User: My target is an AsnC family transcriptional regulator from Candidatus Woesearchaeota, possibly just one domain of it. The binder is an antibody Fv.

Target sequence: MTAAMHWGDPLISAFVLIAVRAGREKKVLNEIQGVKGIEFVNELYGEWDLIAKLEGEQLEAIDHIISDDIRTNPDVKLTSTMIVAR

Starting Fv: VH: QVQLVESGGGLIQPGGSLRLSCAVSGFTFSKYAMTWVRQAPGKGLEWVSVILESGRTKYADSVVGRFTISRDNSKNTLYLQMNSLRAEDTAVYYCASTDSEERNVWDFGYWGQGTLVTVSS VL: DIQMTQSPSTLSASVGDRVTITCRASQSITDNFAWYQQKPGKAPKLLIYDVDELQSGVPSRFSGSGSGTEFTLTISSLQPDDFATYYCQQVDSSGQVTFGQGTKVDIK

Predicted complex (target, then binder):
Amino acid sequence: MTAAMHWGDPLISAFVLIAVRAGREKKVLNEIQGVKGIEFVNELYGEWDLIAKLEGEQLEAIDHIISDDIRTNPDVKLTSTMIVAR
Amino acid sequence: QVQLVESGGGLIQPGGSLRLSCAVSGFTFSKYAMTWVRQAPGKGLEWVSVILESGRTKYADSVVGRFTISRDNSKNTLYLQMNSLRAEDTAVYYCASTDSEERNVWDFGYWGQGTLVTVSS
Amino acid sequence: DIQMTQSPSTLSASVGDRVTITCRASQSITDNFAWYQQKPGKAPKLLIYDVDELQSGVPSRFSGSGSGTEFTLTISSLQPDDFATYYCQQVDSSGQVTFGQGTKVDIK
């Protein structure tokens, strides 16, 4: 366990599964992967189309990214969020 | 139980100003994008403006530069400041939002009852 | 700008009839598309989102379909509660929202 030895406050991490409108997967990926607080975005096979890893200083920062940069994208249909437990 | 209650409508002369309010309860207001939609008497629905949770805004071309959407998360209240009013702005004004924390924000499952704005000499 | 044109503008129907309302877009659009019902003096009510997903609490006699430029709302067996005006809505990739002009369903 390395988290207790780190400098400064630990960040909160979350994974967000994203369903997008058909044919918009690459477009949405490109639009969100550069957003501050999103560490990476990958395409998936299956029911969900993308997965994003989010980091923030507080849960509210995670919620802001999801609401403002993901759910407001008209080509995003649905999200499901998993907060990383430590 | 979710409630959206608009207020501030009334009769105003062309060129005047009004500020509408929408008081919200029953969900965590700060997590939701909020929208104004209007309906002229006997006419269809017209989208007016949205304010995102972060405070970013978007406006219909018919109102840009004249209307300002804002929110006060500490009061759970949405506002629409309407300036330089014209006769064609006469309508019932509704506040609306998504009813989902997971879906896209443009499916409006929650609506207020509306407040009437009449712009007339 | 995407225009949404509903047809018919008004229809008369009897209880038990199958009713179909069409909304046409001026150009191909995504499935970011919804249907609303509105009764006089009341706010709109969301019926269907994402073209064919039924909103919670909406009777199963309502259904939606379509893609590209043509979308339909179907009421399989019209009930007294269904006499209302119906609006389609689309949202483009920039976040511009457009409603159709409405279809009034009257009792015959």

What is the site like?

Reply: It spans a helical stretch with acidic D63, D68 and D69, a loop running from R71 to V76, and the strand from K77 to T79. R21 and R24 add positive charge from another loop. None of these binders has been made or assayed, so structures and binding effects alike are predictions.

Target residues have no prefix, while H: and L: mark the antibody's heavy and light chains. Numbering is sequential along each chain and follows no antibody scheme. The parent sequence is the best design so far.

User: What does H:R103→G do?

Reply: H:R103 hydrogen-bonds to R71 through its backbone. The mutation is predicted to impair binding. Glycine keeps that bond, but H:N104 and H:V105 lose bonds to the backbone of V76 and R71. Its flexibility may loosen the CDR-H3 loop.

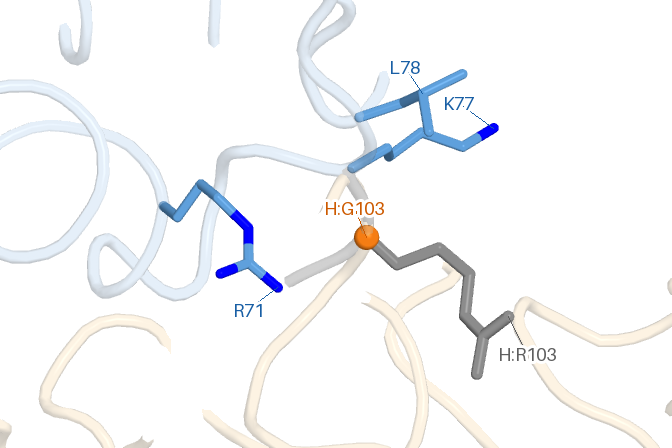
H:R103→G near R71, K77 and L78, with the old side chain gray, the new one orange and target residues blue. Dashes in these pictures mark polar contacts in a single prediction; a bond that most other predictions lack is treated as absent in the text.

User: And H:W106→N?

Reply: The tryptophan only grazes R71, T72 and P74. Replacing it is predicted to diminish binding. Asparagine makes no lasting contact, and the backbone bonds from H:N104 to K77 and H:V105 to R71 disappear. The large ring probably braces its neighbors.

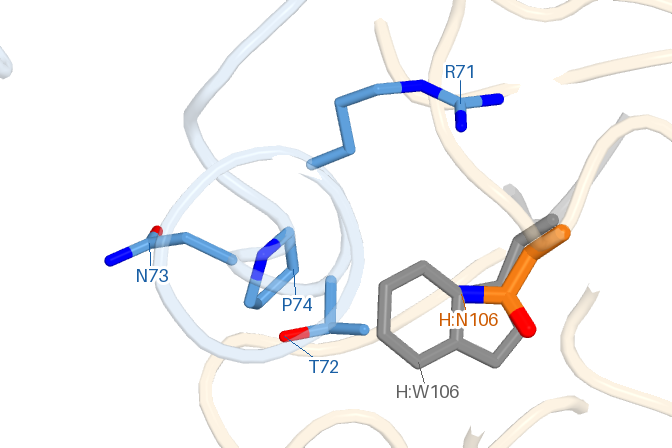
H:W106→N beside R71, T72, N73 and P74.

User: What about H:L52→S, H:N104→E and L:N32→Q together?

Reply: H:L52 rests against D68 and T72, H:N104 bonds to the backbone of V76 and K77, and L:N32 bonds to R21 and the P74 backbone. This variant is predicted to impair binding severely. No reliable pose emerges, so its contacts are unknown and no single mutation can be blamed.

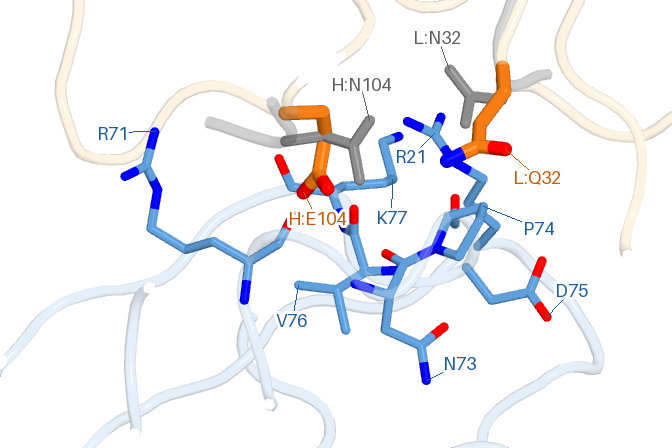
H:N104→E and L:N32→Q laid onto the parent sequence's pose, near R21, P74, V76 and K77.

User: What happens with H:E53→Q?

Reply: H:E53, in CDR-H2, lies against H64 and S67, close to D68. Glutamine is predicted to improve binding, and this variant becomes the parent sequence. The packing remains, so the likely benefit is relief of repulsion from D68 with little change in side-chain shape.

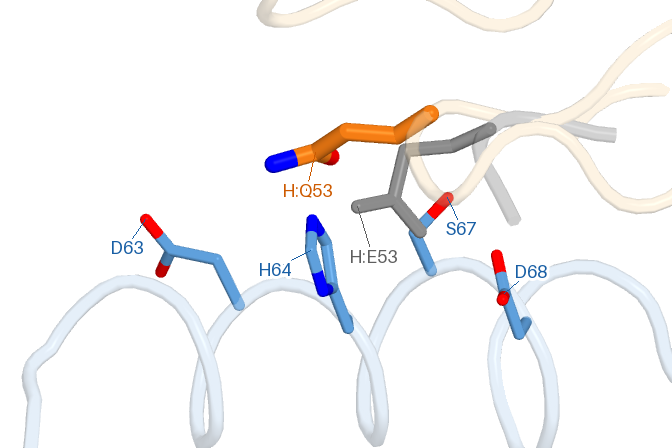
H:E53→Q beside D63, H64, S67 and D68.

User: How does H:S100→D fare?

Reply: The backbone of this CDR-H3 serine hydrogen-bonds to R71. Aspartate is predicted to diminish binding. It has no stable target contact, and H:V105 loses its hold on R71 too. An acid might seem suited to an arginine, but here it may distort the loop that presents the backbone.

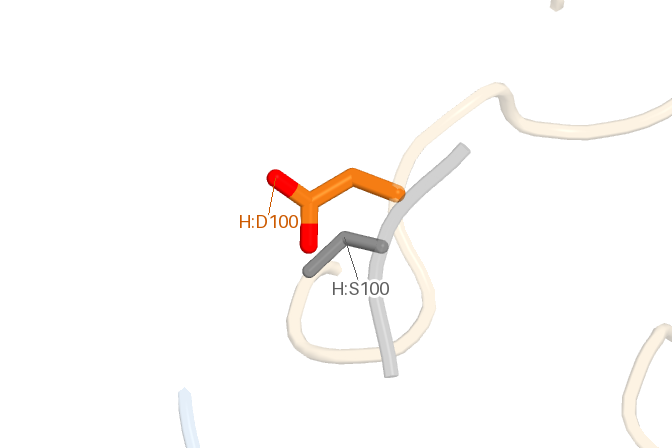
H:S100→D, with no target residue near enough to draw.

User: Suppose H:S100→T comes with H:V105→P and L:V51→A?

Reply: H:S100 and H:V105 both bond to R71 through their backbones, and H:V105 also nestles against R71 and T72. L:V51 makes no regular contact. Predicted binding is essentially unchanged, so the parent sequence stays. Threonine loses the R71 bond and proline only brushes the target, while H:W106 settles against T72 and P74, possibly compensating.

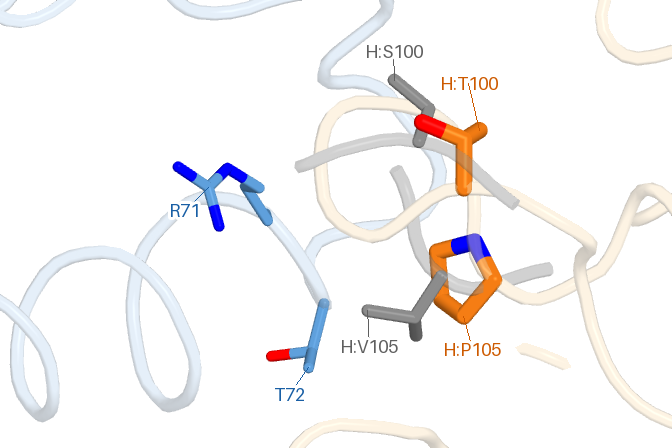
H:V105→P and H:S100→T with R71 and T72.

User: What about L:G95→L?

Reply: This CDR-L3 glycine just skims P74. Leucine is predicted to leave binding about the same and is not kept. It lies against T72 and P74, but L:S93 loses its hydrogen bonds to R24 and D75, so gain and loss may cancel.

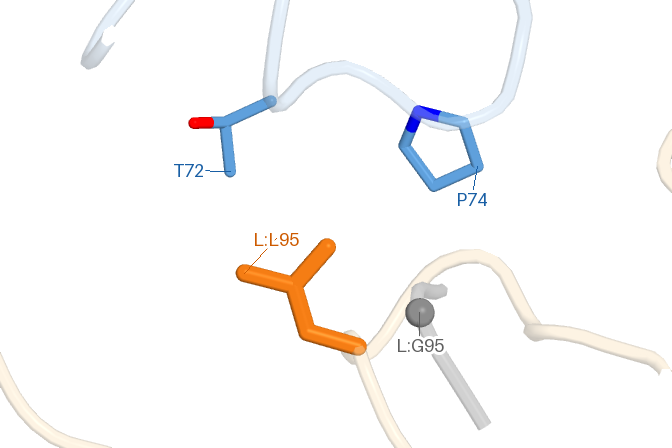
L:G95→L beside T72 and P74.

User: And H:V105→T?

Reply: The valine touches R71 and T72 and pairs with the R71 backbone. Threonine makes little difference to predicted binding and is not adopted. It preserves the pairing and adds hydrogen bonds to T72 and the R71 backbone. These may only repay the cost of stripping water from its hydroxyl.

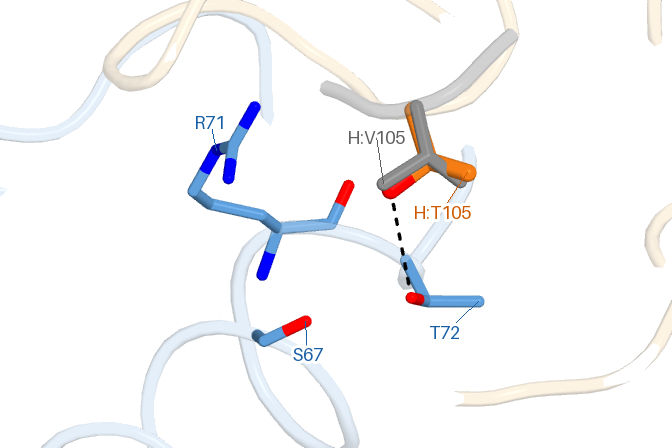
H:V105→T near S67, R71 and T72.

User: What does L:D50→L do?

Reply: L:D50, in CDR-L2, forms a salt bridge with R21. The mutation is predicted to impair binding. Leucine leans on K77 and bonds to R21 through its backbone, but the bridge is gone, as are the L:D31 bridge to K77 and the L:N32 bond to R21. Nonpolar contact seems a poor substitute for this polar network.

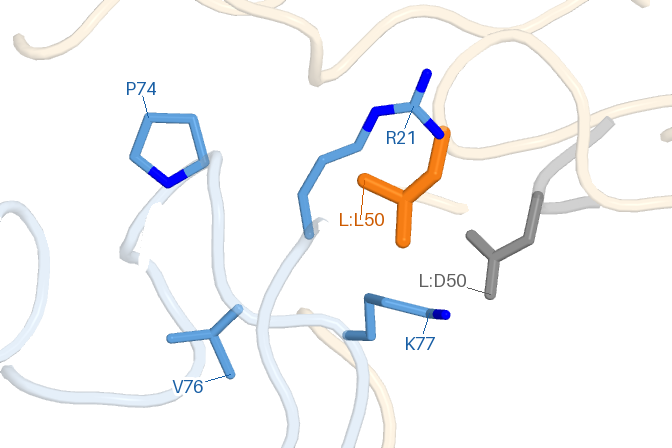
L:D50→L among R21, P74, V76 and K77.

User: How about combining H:R103→E, L:N32→V and L:D50→Q?

Reply: The H:R103 backbone bonds to R71, while L:N32 and L:D50 both engage R21. The combination is predicted to diminish binding sharply, and it yields no trustworthy pose. Disrupting the partners of R21 is a plausible cause, though the charge reversal at H:103 could also contribute.

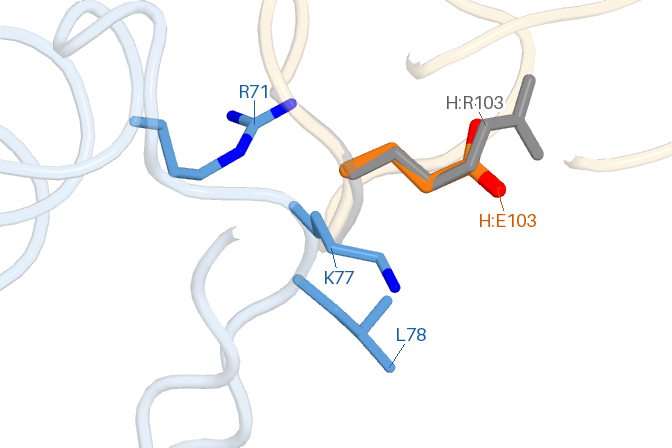
H:R103→E near R71, K77 and L78.

User: And H:R56→K with L:T30→Y and L:V91→I?

Reply: H:R56 forms salt bridges with D68 and D69, L:T30 lightly touches R21, R24 and D75, and L:V91 sits against P74. Together the mutations are predicted to impair binding. Tyrosine gains packing and a hydrogen bond with R24, but lysine and isoleucine scarcely reach the old partners. Those losses may outweigh the gain, although the effects cannot be separated.

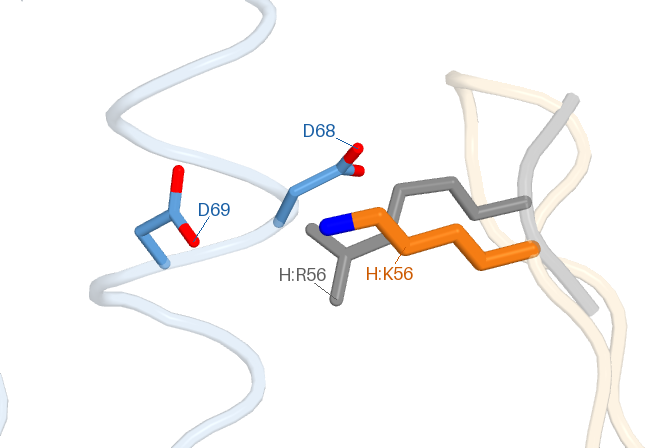
H:R56→K beside D68 and D69.

User: What comes of L:D92→E?

Reply: This CDR-L3 aspartate has only a glancing contact with P74. Predicted binding holds about level, and the parent sequence stays. Glutamate touches P74 just as lightly, so a longer side chain with the same charge apparently adds nothing.

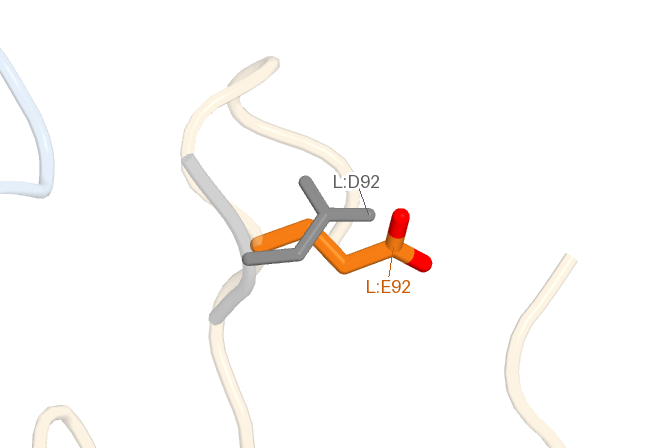
L:D92→E, with no target residue within drawing range.

User: What about H:S100→N?

Reply: The parent sequence still has serine, with its backbone bond to R71. Asparagine is predicted to impair binding greatly. That bond vanishes, along with the backbone pairing of H:N104 and K77. The loop may best accommodate a small side chain here. However, threonine also loses the R71 bond in a combination that comes out even, so that loss does not fully explain the drop.

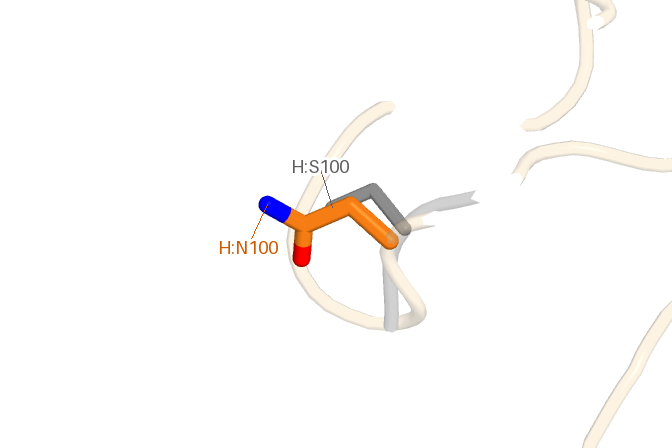
H:S100→N, with no target residue close enough to show.

User: How does L:N32→I fare?

Reply: This CDR-L1 asparagine lies against R21 and hydrogen-bonds to it and to the P74 backbone. Isoleucine is predicted to diminish binding by a large margin. It merely rests on P74, and neighboring L:D31 loses its salt bridges to R21 and K77. The amide probably organizes this polar patch in a way a hydrocarbon cannot.

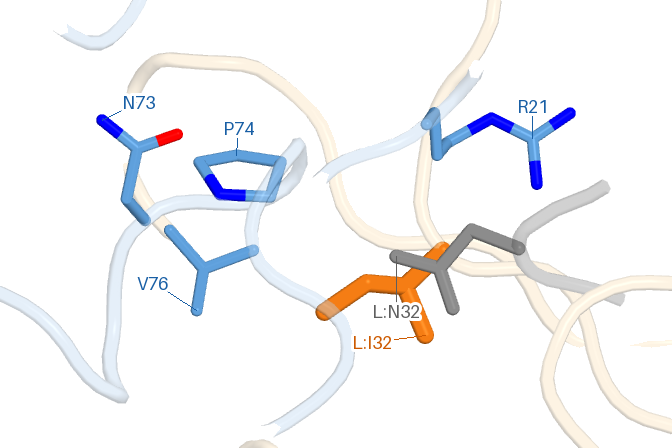
L:N32→I near R21, N73, P74 and V76.

User: And L:G95→K?

Reply: The glycine, as before, hardly reaches P74. Lysine is predicted to boost binding and joins the parent sequence. It presses against T72 and P74, although H:R56 loses its bridge to D68. Leucine makes similar contacts without benefit, so packing alone is not the explanation. Lysine's flexible chain and charged tip may better suit the polar surroundings.

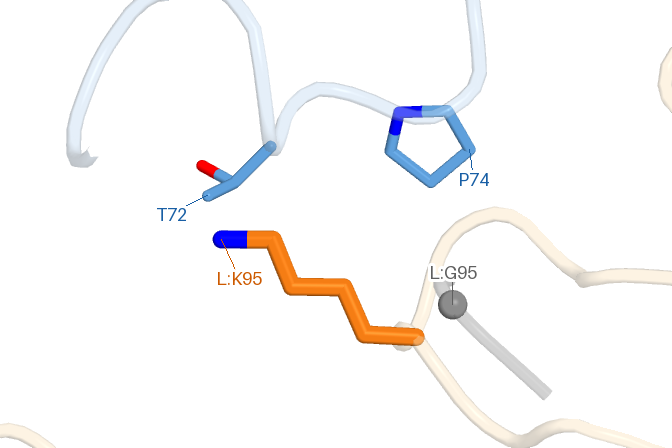
L:G95→K beside T72 and P74.

User: What does H:G55→D do?

Reply: This CDR-H2 glycine has no persistent target contact. Aspartate is predicted to improve binding and is carried forward. It also stays off the target, while H:S54 gains contact with H64 and L:N32 with P74. The effect may be indirect, perhaps through loop shape.

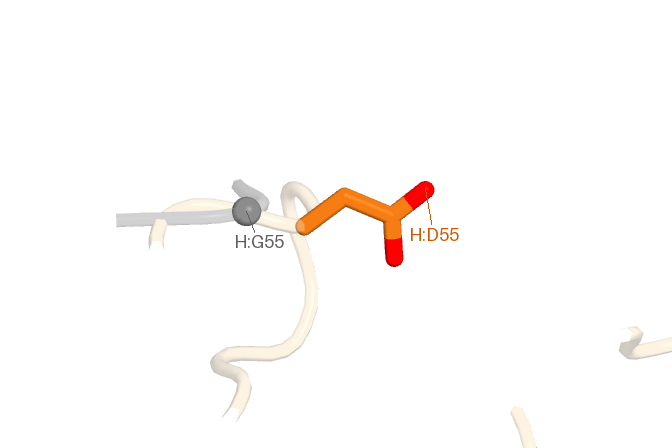
H:G55→D, with no target residue near enough to draw.

User: What about L:S28→D, L:F33→L and L:V51→A together?

Reply: None of the original residues consistently touches the target. The variant is predicted to boost binding and becomes the parent sequence. L:D28 just reaches R24, and L:T30 settles against R21 and R24, though some hydrogen bonds go, including that from L:N32 to P74. Added negative charge near the arginines or a shift in CDR-L1 could help, but no mutation can be credited alone.

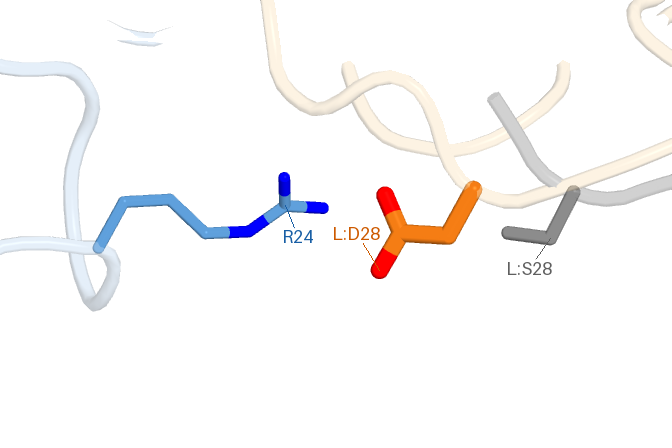
L:S28→D near R24.

User: Which design comes out best overall?

Reply: The one carrying H:E53→Q, H:G55→D, L:S28→D, L:F33→L, L:V51→A and L:G95→K. This set is predicted to improve binding greatly over the start, with a confidently modelled interface.

Final Fv: VH: QVQLVESGGGLIQPGGSLRLSCAVSGFTFSKYAMTWVRQAPGKGLEWVSVILQSDRTKYADSVVGRFTISRDNSKNTLYLQMNSLRAEDTAVYYCASTDSEERNVWDFGYWGQGTLVTVSS VL: DIQMTQSPSTLSASVGDRVTITCRASQDITDNLAWYQQKPGKAPKLLIYDADELQSGVPSRFSGSGSGTEFTLTISSLQPDDFATYYCQQVDSSKQVTFGQGTKVDIK

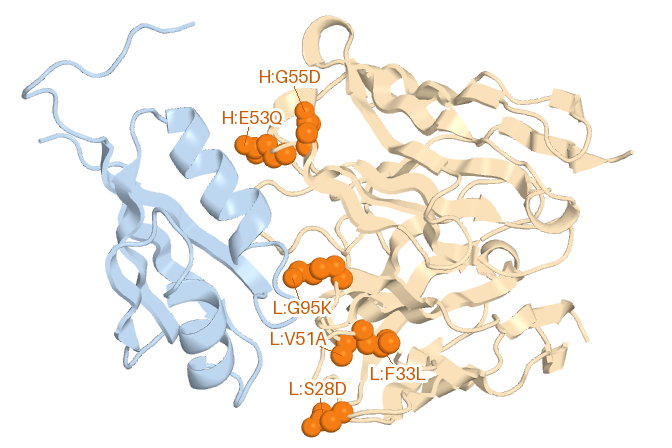
The final complex, with the target pale blue, the binder pale orange and side chains that differ from the start as orange spheres.

User: So what does this target want from a binder?

Reply: The predictions favor a CDR-H3 whose backbone, from H:100 to H:105, meets R71 and the strand at K77 and T79. Small H:S100, arginine rather than glycine at H:103, and bulky H:W106 appear to support that shape.

Around R21 and K77, they favor acids at L:31 and L:50 and asparagine at L:32. Along the acidic helix, they favor neutral glutamine at H:53, with H:L52 and H:S54 meeting D68 and H:R56 bridging to D69. At T72 and P74, lysine is preferred at L:95, alongside L:V91 on the proline. Positions with little direct contact count too, as H:D55 and the combined light-chain mutations suggest.

The changes to avoid are hydrophobic replacements at L:32 or L:50, an acid at H:53 facing D68, and aspartate or asparagine at H:100. New contacts tend to bring little predicted benefit when they disturb the polar network already in place.